# Reading a Nanobody Interface on a DUF861 Domain Protein

One glutamate on a loop near the start of this target draws an unusual share of attention: consecutive residues of the nanobody's longest loop all reach for it. The target is a DUF861 domain-containing protein from Actinomycetota, and the binder is a nanobody of 124 residues. All structures and binding effects described here are computed by a prediction model; none was measured in a laboratory.

Target sequence: MSSRILWSSGTLEHESLPDGQVREGSPTTAVWEAPVADLSCGLWEHTVGVSTDVESAEIFVVLSGRARIEIEGQDPLEVGPGDVVELAAGARTVWHVSQTLRKFWVMP

Starting nanobody sequence: EVQLVESGGGLVQPGGSLRLSCAASGRTSSINNMGWYRQAPGKGRELVAGINIPSGTTGYADSVKGRFTISRDNAKNTLYLQMNSLRPEDTAVYYCAFSRIHPFSTRPSLYSYWGQGTLVTVSS

Folding the sequences together gives this model.
């Protein structure tokens, strides 16, 4: 295995969210999965809008954008560039994305 | 790492029904998306139905809404597609596909595991 750049700045291919996950606006999301054999990691991007999800376990860092993440059973998180966040498996979330948010994520 | 085997395809008359099954083996605990795709002759693969495991969210192609139902048996690692009111335009090879990515996606390039396909022919 050689050292290499896995991703440089650029656009991601977006798609619409399922209707049942959209609360406000017409947000879209994009995913890029890093082509690394032993890691589950990559990028995710969400345009302005409000969506719901049930999370898998992950840690992420916000690369750009801003959101308020409501999490059932706890106080919401306000996230922006540089914040490192852990999501618990099964967390029921509502993402209020106020500036298109891109994150780098890692799943165990 | 994950192996998928489809079954249940065949020849059926218009208006008939079929139930496709996809048996999964290997390391399935990290799978977050499961779906059925189909490919008619001369066309690309298109999503038929998908399910996001953490949220239970399902998505369907407009052409199959109300006629097809995706479901799974979590204990047996089996994905199903119930196809009712079949039409000649449903004729295609049907593939099951699994993805480790968390977000729901309809993009086939984000699905790493594919079955061999099972042919469904709807003809009078």
């Amino acid at each position: 295995m050689s050292s290499r750049i896995l991703w440089s700045s650029g656009t991601l291919e977006h798609e619409s969210l399922p209707d049942g996950q959209v609360r406000e606006g017409s947000p879209t999301t994009a995913v890029w999965e890093a082509p690394v054999a032993d890691l589950s990691c990559g990028l995710w991007e969400h345009t302005v809008g409000v969506s719901t999800d049930v999370e898998s376990a992950e840690i992420f860092v916000v690369l750009s954008g801003r959101a308020r993440i409501e999490i059932e059973g706890q106080d919401p998180l306000e996230v922006g560039p540089g914040d490192v966040v852990e999501l618990a498996a099964g967390a029921r979330t509502v993402w209020h994305v106020s500036q298109t948010l891109r994150k780098f994520w890692v799943m165990p | 790492e994950v192996q998928l085997v489809e079954s249940g395809g065949g020849l059926v008359q218009p208006g008939g029904s079929l139930r496709l099954s996809c048996a999964a083996s290997g390391r399935t605990s990290s799978i977050n998306n499961m779906g059925w795709y189909r490919q008619a002759p001369g066309k690309g693969r298109e999503l038929v139905a998908g399910i996001n495991i953490p949220s239970g969210t399902t998505g369907y192609a407009d052409s199959v809404k109300g006629r097809f139902t995706i479901s799974r048996d979590n204990a047996k690692n089996t994905l199903y597609l119930q196809m009712n009111s079949l039409r000649p335009e449903d004729t295609a090879v049907y593939y099951c596909a699994f993805s480790r990515i968390h977000p729901f996606s309809t993009r086939p390039s984000l699905y790493s595991y594919w079955g061999q396909g099972t042919l469904v022919t709807v003809s009078s």

Residues are numbered sequentially along each chain as shown. The glutamate is the target's Glu15. In the starting model, the binder's Ser105 and Thr106 hydrogen-bond to it, and Arg107 packs against it while forming a salt bridge with the target's Glu13. These binder residues belong to CDR3. Nearby, CDR2 rests on the target's Val54, Pro18 and Gln21, and the rest of CDR3 covers a strand surface that includes the target's Val31 and Trp44.

Each candidate below changes the reference, meaning the best design so far. An edit is carried forward only if its candidate scores above that reference. Try to guess each outcome before reading on.

## The CDR2 tip

What happens if Pro54, which sits at the tip of CDR2, becomes tyrosine (P54Y)?

Prediction: P54Y is predicted to bind far more weakly, so the reference stays as it was. Pro54 packs on the target's Val54, but the model finds no placement for Tyr54 that it trusts. One inference is that the bulkier ring is hard to fit here.

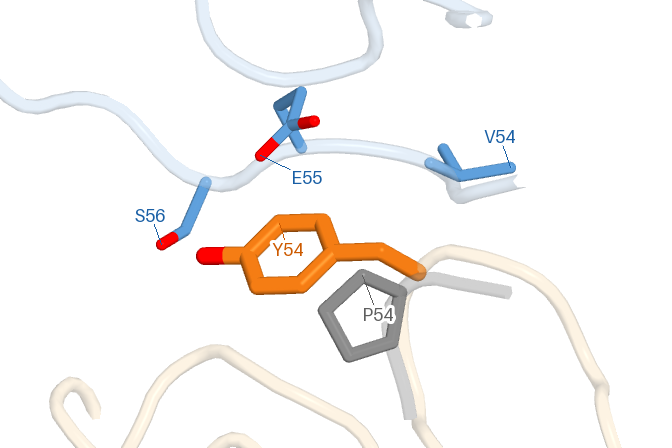
Close-up of P54Y, with the old side chain in gray, the new one in orange and the target's Val54, Glu55 and Ser56 in blue. Each close-up shows one of several predicted models, with close polar atoms joined by dashes; only those that persist from model to model count as bonds in the text.

What if Pro54 becomes lysine while Thr57, further along CDR2, becomes glycine (P54K/T57G)?

Prediction: this candidate scores far below the reference and is dropped. Pro54 rests on the target's Val54, and Thr57 on the target's Pro18 and Gln21. Neither replacement is placed reliably, so the contacts cannot say which edit does the harm. Glycine, having no side chain, probably gives up Thr57's packing.

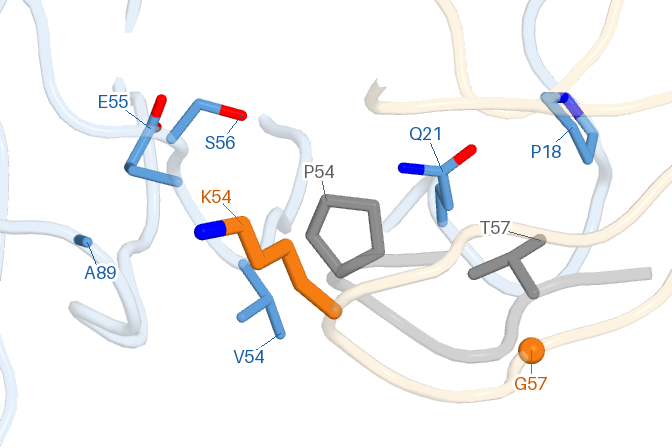
Close-up of P54K/T57G near the target's Pro18, Gln21, Val54, Glu55, Ser56 and Ala89.

## CDR3 beside the acidic loop

Ser105 hydrogen-bonds to the target's Glu15. What does a long, positively charged arginine do in its place (S105R)?

Prediction: S105R is predicted to impair binding severely, and the reference is unchanged. Opposite charges attract, so charge alone would have favored this edit. Yet the model gives Arg105 no dependable position, and the serine's hydrogen bond has no visible replacement. Size may be the obstacle.

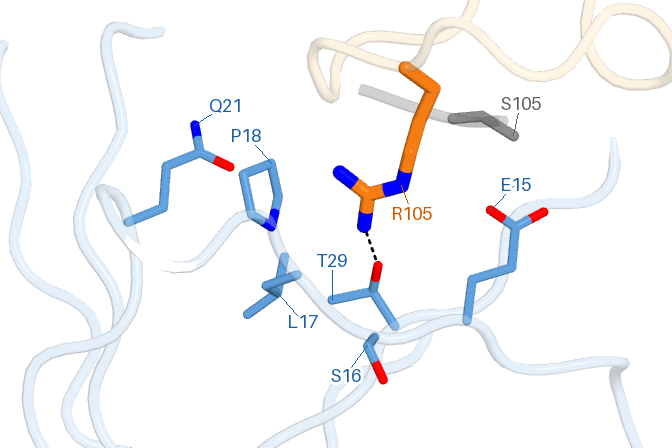
Close-up of S105R near the target's Glu15, Ser16, Leu17, Pro18, Gln21 and Thr29.

What if Arg107 becomes serine and Leu110, near the end of CDR3, becomes threonine (R107S/L110T)?

Prediction: the candidate is predicted to bind much more weakly and is not kept. Arg107 forms a salt bridge with the target's Glu13, packs on Glu13 and Glu15, and hydrogen-bonds to the backbone of the target's Val31. Leu110 only grazes that valine. Neither new side chain is modelled with confidence. Serine carries no charge to replace the salt bridge, a likely part of the loss, though the edits were not separated.

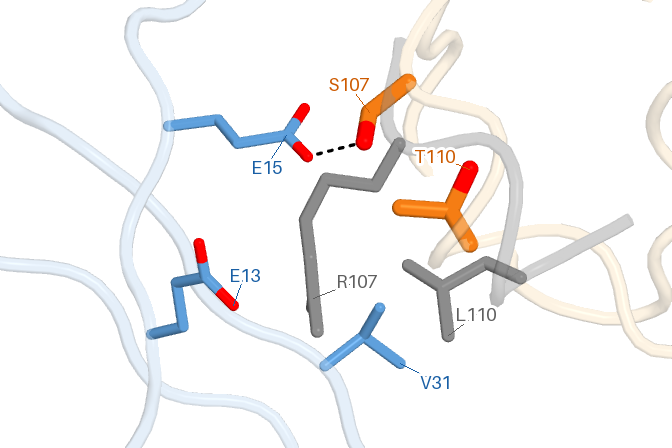
Close-up of R107S/L110T near the target's Glu13, Glu15 and Val31.

## The middle of CDR3

Pro103 packs on the target's Val31 and Trp44. What does phenylalanine do there (P103F)?

Prediction: P103F scores above the reference and becomes the new one. Phe103 keeps both contacts and extends to the target's Lys103 and Trp105. The binder's His102 also gains a hydrogen bond to the target's Glu58 and packing on Trp105. There are costs: Asn32 loses its hydrogen bond to the target's Ser56, Pro54 its packing on Val54, and Ile101 its packing on Val31. The larger aromatic surface, well matched to tryptophan, plausibly outweighs them.

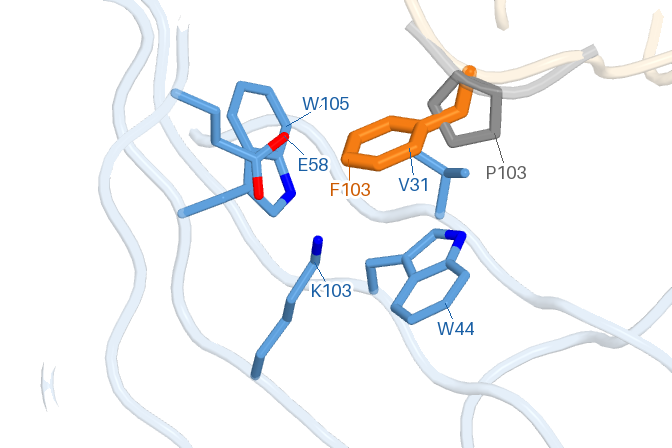
Close-up of P103F near the target's Val31, Trp44, Glu58, Lys103 and Trp105.

Next along the loop, Phe104 packs on the target's Pro18. What if it becomes asparagine (F104N)?

Prediction: F104N is predicted to bind more weakly, so Phe104 stays. Asn104 still touches Pro18 and even adds a hydrogen bond to the target's Gln21, while the binder's Thr57 loses its packing on that glutamine. The extra polar contact evidently does not compensate, perhaps because a small polar group covers proline less well than an aromatic ring.

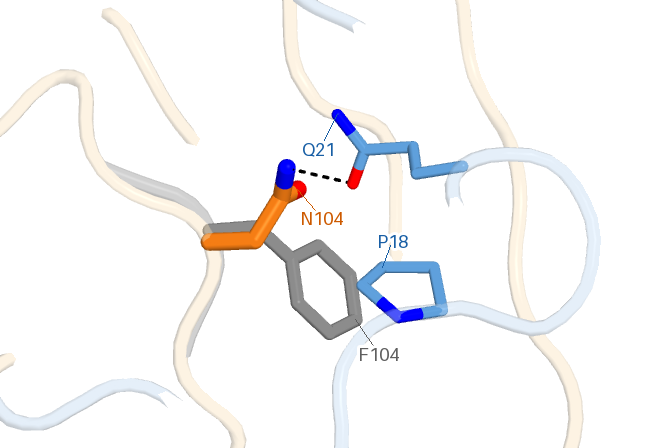
Close-up of F104N near the target's Pro18 and Gln21.

What if Thr106 becomes asparagine and Leu110 becomes phenylalanine (T106N/L110F)?

Prediction: binding is predicted to be strongly impaired, and neither edit is carried forward. Thr106 bonds to the target's Glu15 through both its backbone and its side chain; Asn106 retains only the backbone bond. Phe110 packs on the target's Val31, just as Leu110 does. The lost side-chain bond is the clearest visible change, but with both edits made together it cannot be assigned the whole effect.

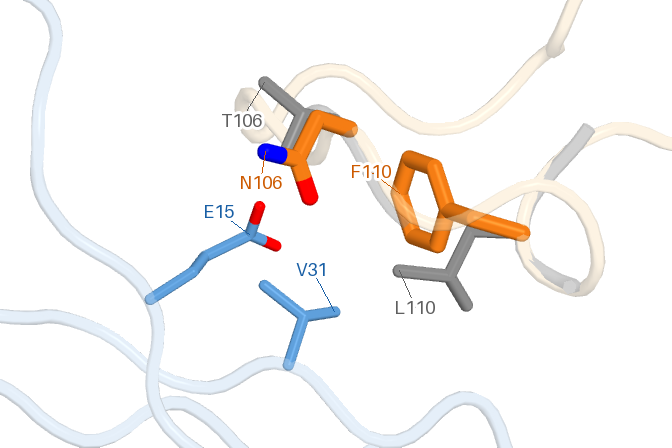
Close-up of T106N/L110F near the target's Glu15 and Val31.

What if positive charge replaces both Phe104 and Ser105 (F104R/S105K)?

Prediction: the candidate scores far below the reference, which remains in place. Phe104 had packed on the target's Pro18 and Ser105 had hydrogen-bonded to Glu15. The model commits to no position for Arg104 or Lys105, so the separate effects stay unknown. Losing the aromatic cover on Pro18 may contribute.

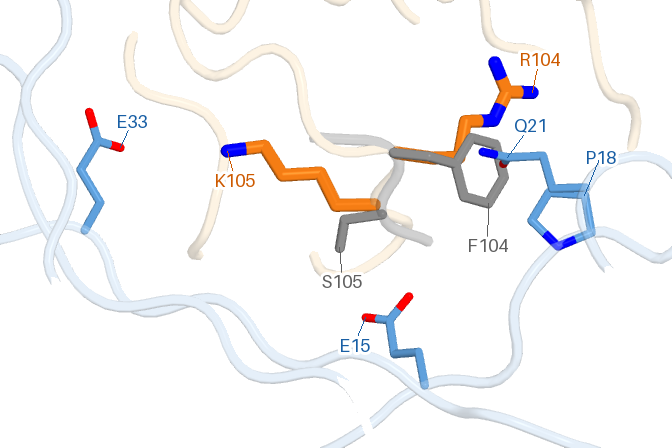
Close-up of F104R/S105K near the target's Glu15, Pro18, Gln21 and Glu33.

What if Ser105 becomes tryptophan, large but uncharged (S105W)?

Prediction: S105W is predicted to weaken binding greatly, and Ser105 is retained. Trp105 of the binder packs on the target's Pro18 but gives up the hydrogen bond to Glu15. In CDR2, Ser55 loses its packing on the target's Val54, and Thr57 its packing on Gln21. The likely lesson is that bulk at position 105 disturbs its surroundings.

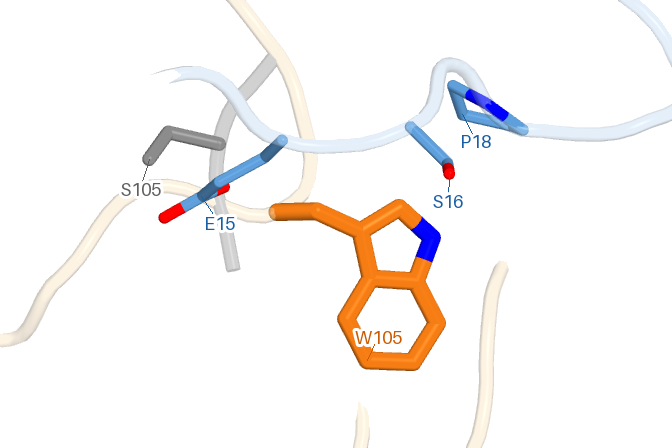
Close-up of S105W near the target's Glu15, Ser16 and Pro18.

## Where CDR2 and CDR3 meet the target's strand

Ser55 in CDR2 packs on the target's Val54. Does a larger, greasy leucine do better or worse (S55L)?

Prediction: S55L scores below the reference and is set aside. Leu55 reaches more of the target, packing on Gln21, Asp53 and Val54, and the binder's Phe104 gains packing on Glu15. Meanwhile Thr57 loses its contacts with Pro18 and Gln21. A greasy side chain beside polar Gln21 and charged Asp53 may be a poor match.

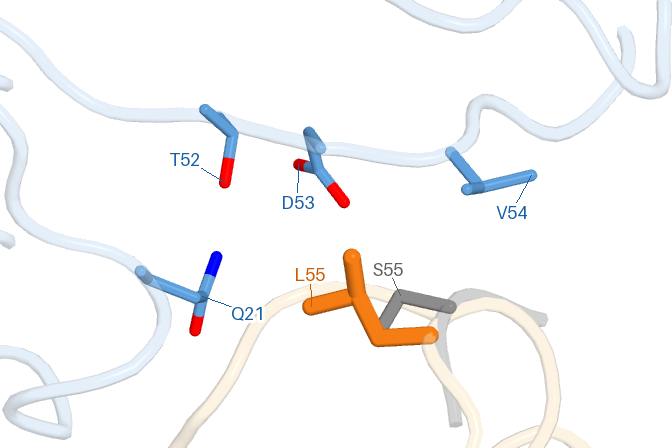
Close-up of S55L near the target's Gln21, Thr52, Asp53 and Val54.

His102 hydrogen-bonds to the target's Glu58 and packs on Ser56, Trp105 and Met107. What if it becomes lysine (H102K)?

Prediction: H102K is predicted to improve binding and joins P103F in the reference. Lys102 forms salt bridges with the target's Glu55 and Glu58, and packs on Ser56, Glu58 and Met107, though no longer on Trp105. Asn32 regains its bond to Ser56 and Pro54 its packing on Val54. Thr106 adds packing on Glu15, while Thr57 loses its packing on Pro18. A positive charge facing two acids is the probable reason for the gain.

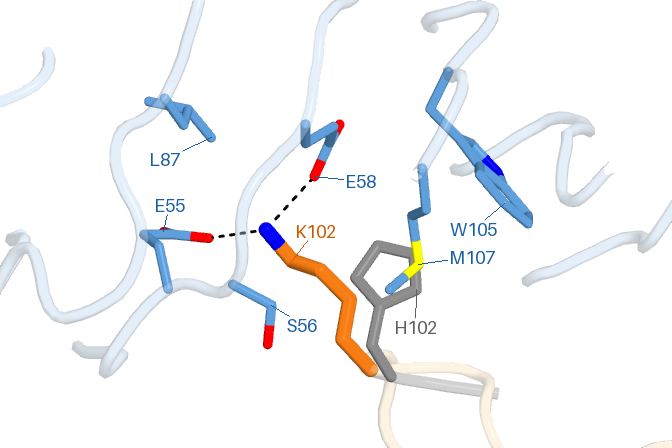
Close-up of H102K near the target's Glu55, Ser56, Glu58, Leu87, Trp105 and Met107.

What if Pro54 becomes valine and Phe104 becomes alanine (P54V/F104A)?

Prediction: the candidate is predicted to bind far more weakly, leaving the reference unchanged. The binder's Val54 makes only slight contact with the target's Val54, Glu55 and Ser56. Ala104 still packs on Pro18, but offers much less surface than phenylalanine. Packing on the target's Glu15 passes from Thr106 to Arg107. Lost hydrophobic cover is a reasonable guess, with the two edits' shares unknown.

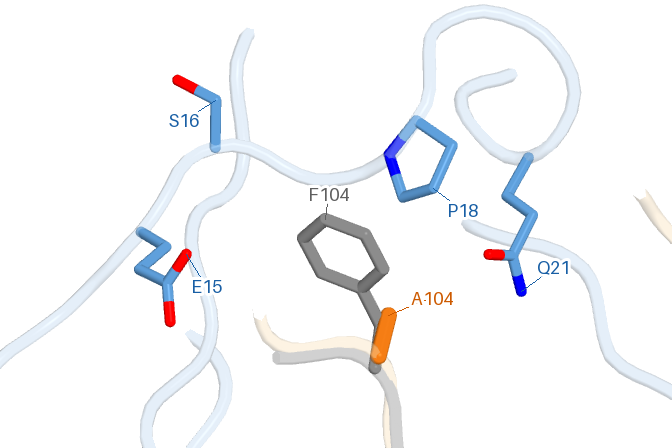
Close-up of F104A, from the P54V/F104A candidate, near the target's Glu15, Ser16, Pro18 and Gln21.

Asn52 in CDR2 has no steady contact with the target. What if it becomes lysine (N52K)?

Prediction: N52K is predicted to impair binding, and Asn52 stays. This is surprising from the contacts alone. Lys52 forms a salt bridge with the target's Asp53 and packs on Gln21; Lys102 gains a hydrogen bond to the backbone of Ser56, and Arg107 a salt bridge with Glu15. Nothing in these contacts explains the weaker result.

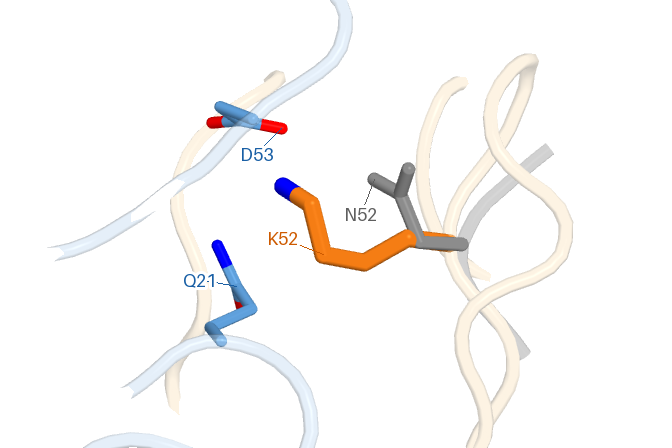
Close-up of N52K near the target's Gln21 and Asp53.

Lys102 could become arginine, keeping its positive charge (K102R). Is the swap harmless?

Prediction: K102R scores far below the reference, so lysine remains. Arg102 keeps the salt bridges to the target's Glu55 and Glu58 and adds one to Asp53. It also sits close to the target's Lys103, a like charge, and that repulsion may matter. Asn32 loses its bond to Ser56 and Pro54 its packing on Val54, while Arg107 gains a bond to the backbone of the target's His14.

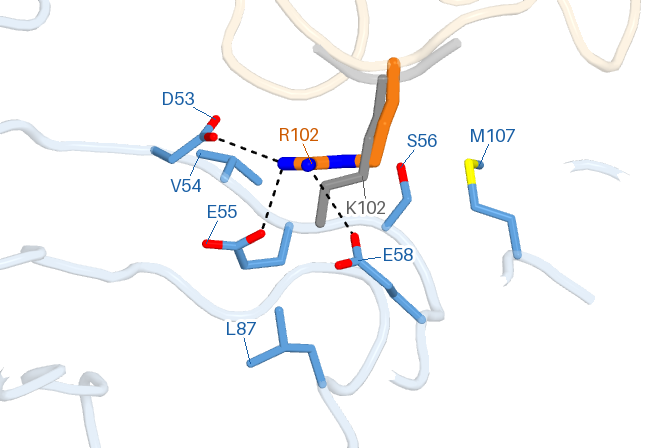
Close-up of K102R near the target's Asp53, Val54, Glu55, Ser56, Glu58, Leu87 and Met107.

## Returning to the acidic loop

What if Thr106 alone becomes glutamine, a longer polar residue (T106Q)?

Prediction: T106Q is predicted to bind far more weakly and is rejected. Gln106 keeps its backbone bond to the target's Glu15 but loses the side-chain bond and the packing. Asn32 also loses its bond to Ser56, although Thr57 gains packing on Pro18 and Leu110 on Val31. Threonine's compact side chain seems to suit this spot better.

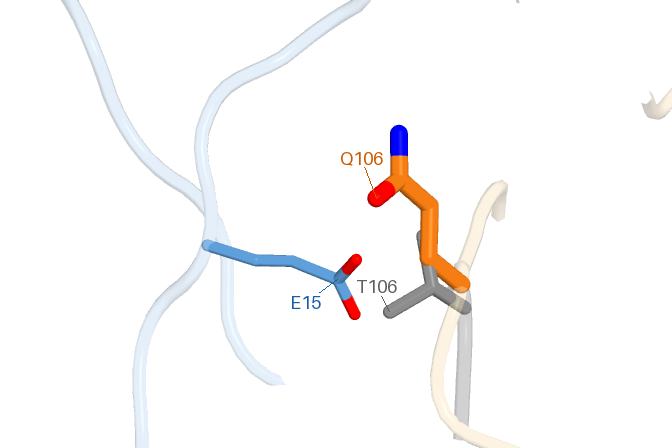
Close-up of T106Q near the target's Glu15.

What if Thr57 becomes isoleucine while Arg107 becomes lysine (T57I/R107K)?

Prediction: the pair is predicted to bind more tightly and enters the reference. Thr57 had only brushed the target's Pro18, whereas Ile57 packs on Gly20 and Gln21. Lys107 keeps the salt bridge with Glu13 but drops arginine's hydrogen bond to that residue's backbone. Lys102 gains a bond to the backbone of Ser56. Ile57's greater hydrophobic surface may help, but neither edit was tested alone.

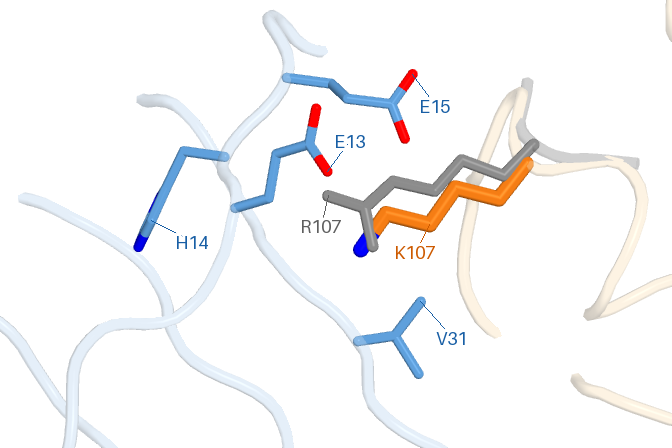
Close-up of R107K, from the T57I/R107K candidate, near the target's Glu13, His14, Glu15 and Val31.

## What this target wants from a binder

The best design overall carries T57I/H102K/P103F/R107K and is predicted to bind far more tightly than the starting nanobody.

Final nanobody sequence: EVQLVESGGGLVQPGGSLRLSCAASGRTSSINNMGWYRQAPGKGRELVAGINIPSGITGYADSVKGRFTISRDNAKNTLYLQMNSLRPEDTAVYYCAFSRIKFFSTKPSLYSYWGQGTLVTVSS

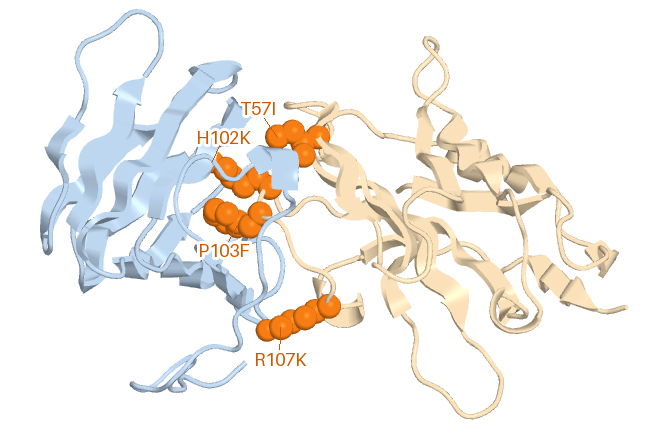
The whole final complex, with the target in pale blue, the binder in pale orange and the side chains that differ from the start as orange spheres.

The predictions favor matching each part of the surface with its own chemistry. Toward the target's Glu55 and Glu58, position 102 wants lysine: it scores above histidine, and arginine falls far behind despite sharing its charge. Position 103 wants a broad aromatic side chain against Val31, Trp44 and Trp105.

At the target's Glu15, small hydroxyl residues do best. Keep Ser105, since every larger replacement was predicted to do much worse, alone or in combination. Keep Thr106 too, since both amide replacements lost its side-chain bond. Position 107 appears to need a positive charge for Glu13, although its edits were always paired with others.

Phe104 is the best choice tried over Pro18. In CDR2, keep Pro54 and Ser55 against Val54; isoleucine at 57 looks promising but was never isolated. Leu110 is also worth keeping, with the same doubt.

Above all, avoid adding bulk or charge simply because an acid is nearby. N52K and K102R both gained salt bridges in the model, yet both were predicted to weaken binding.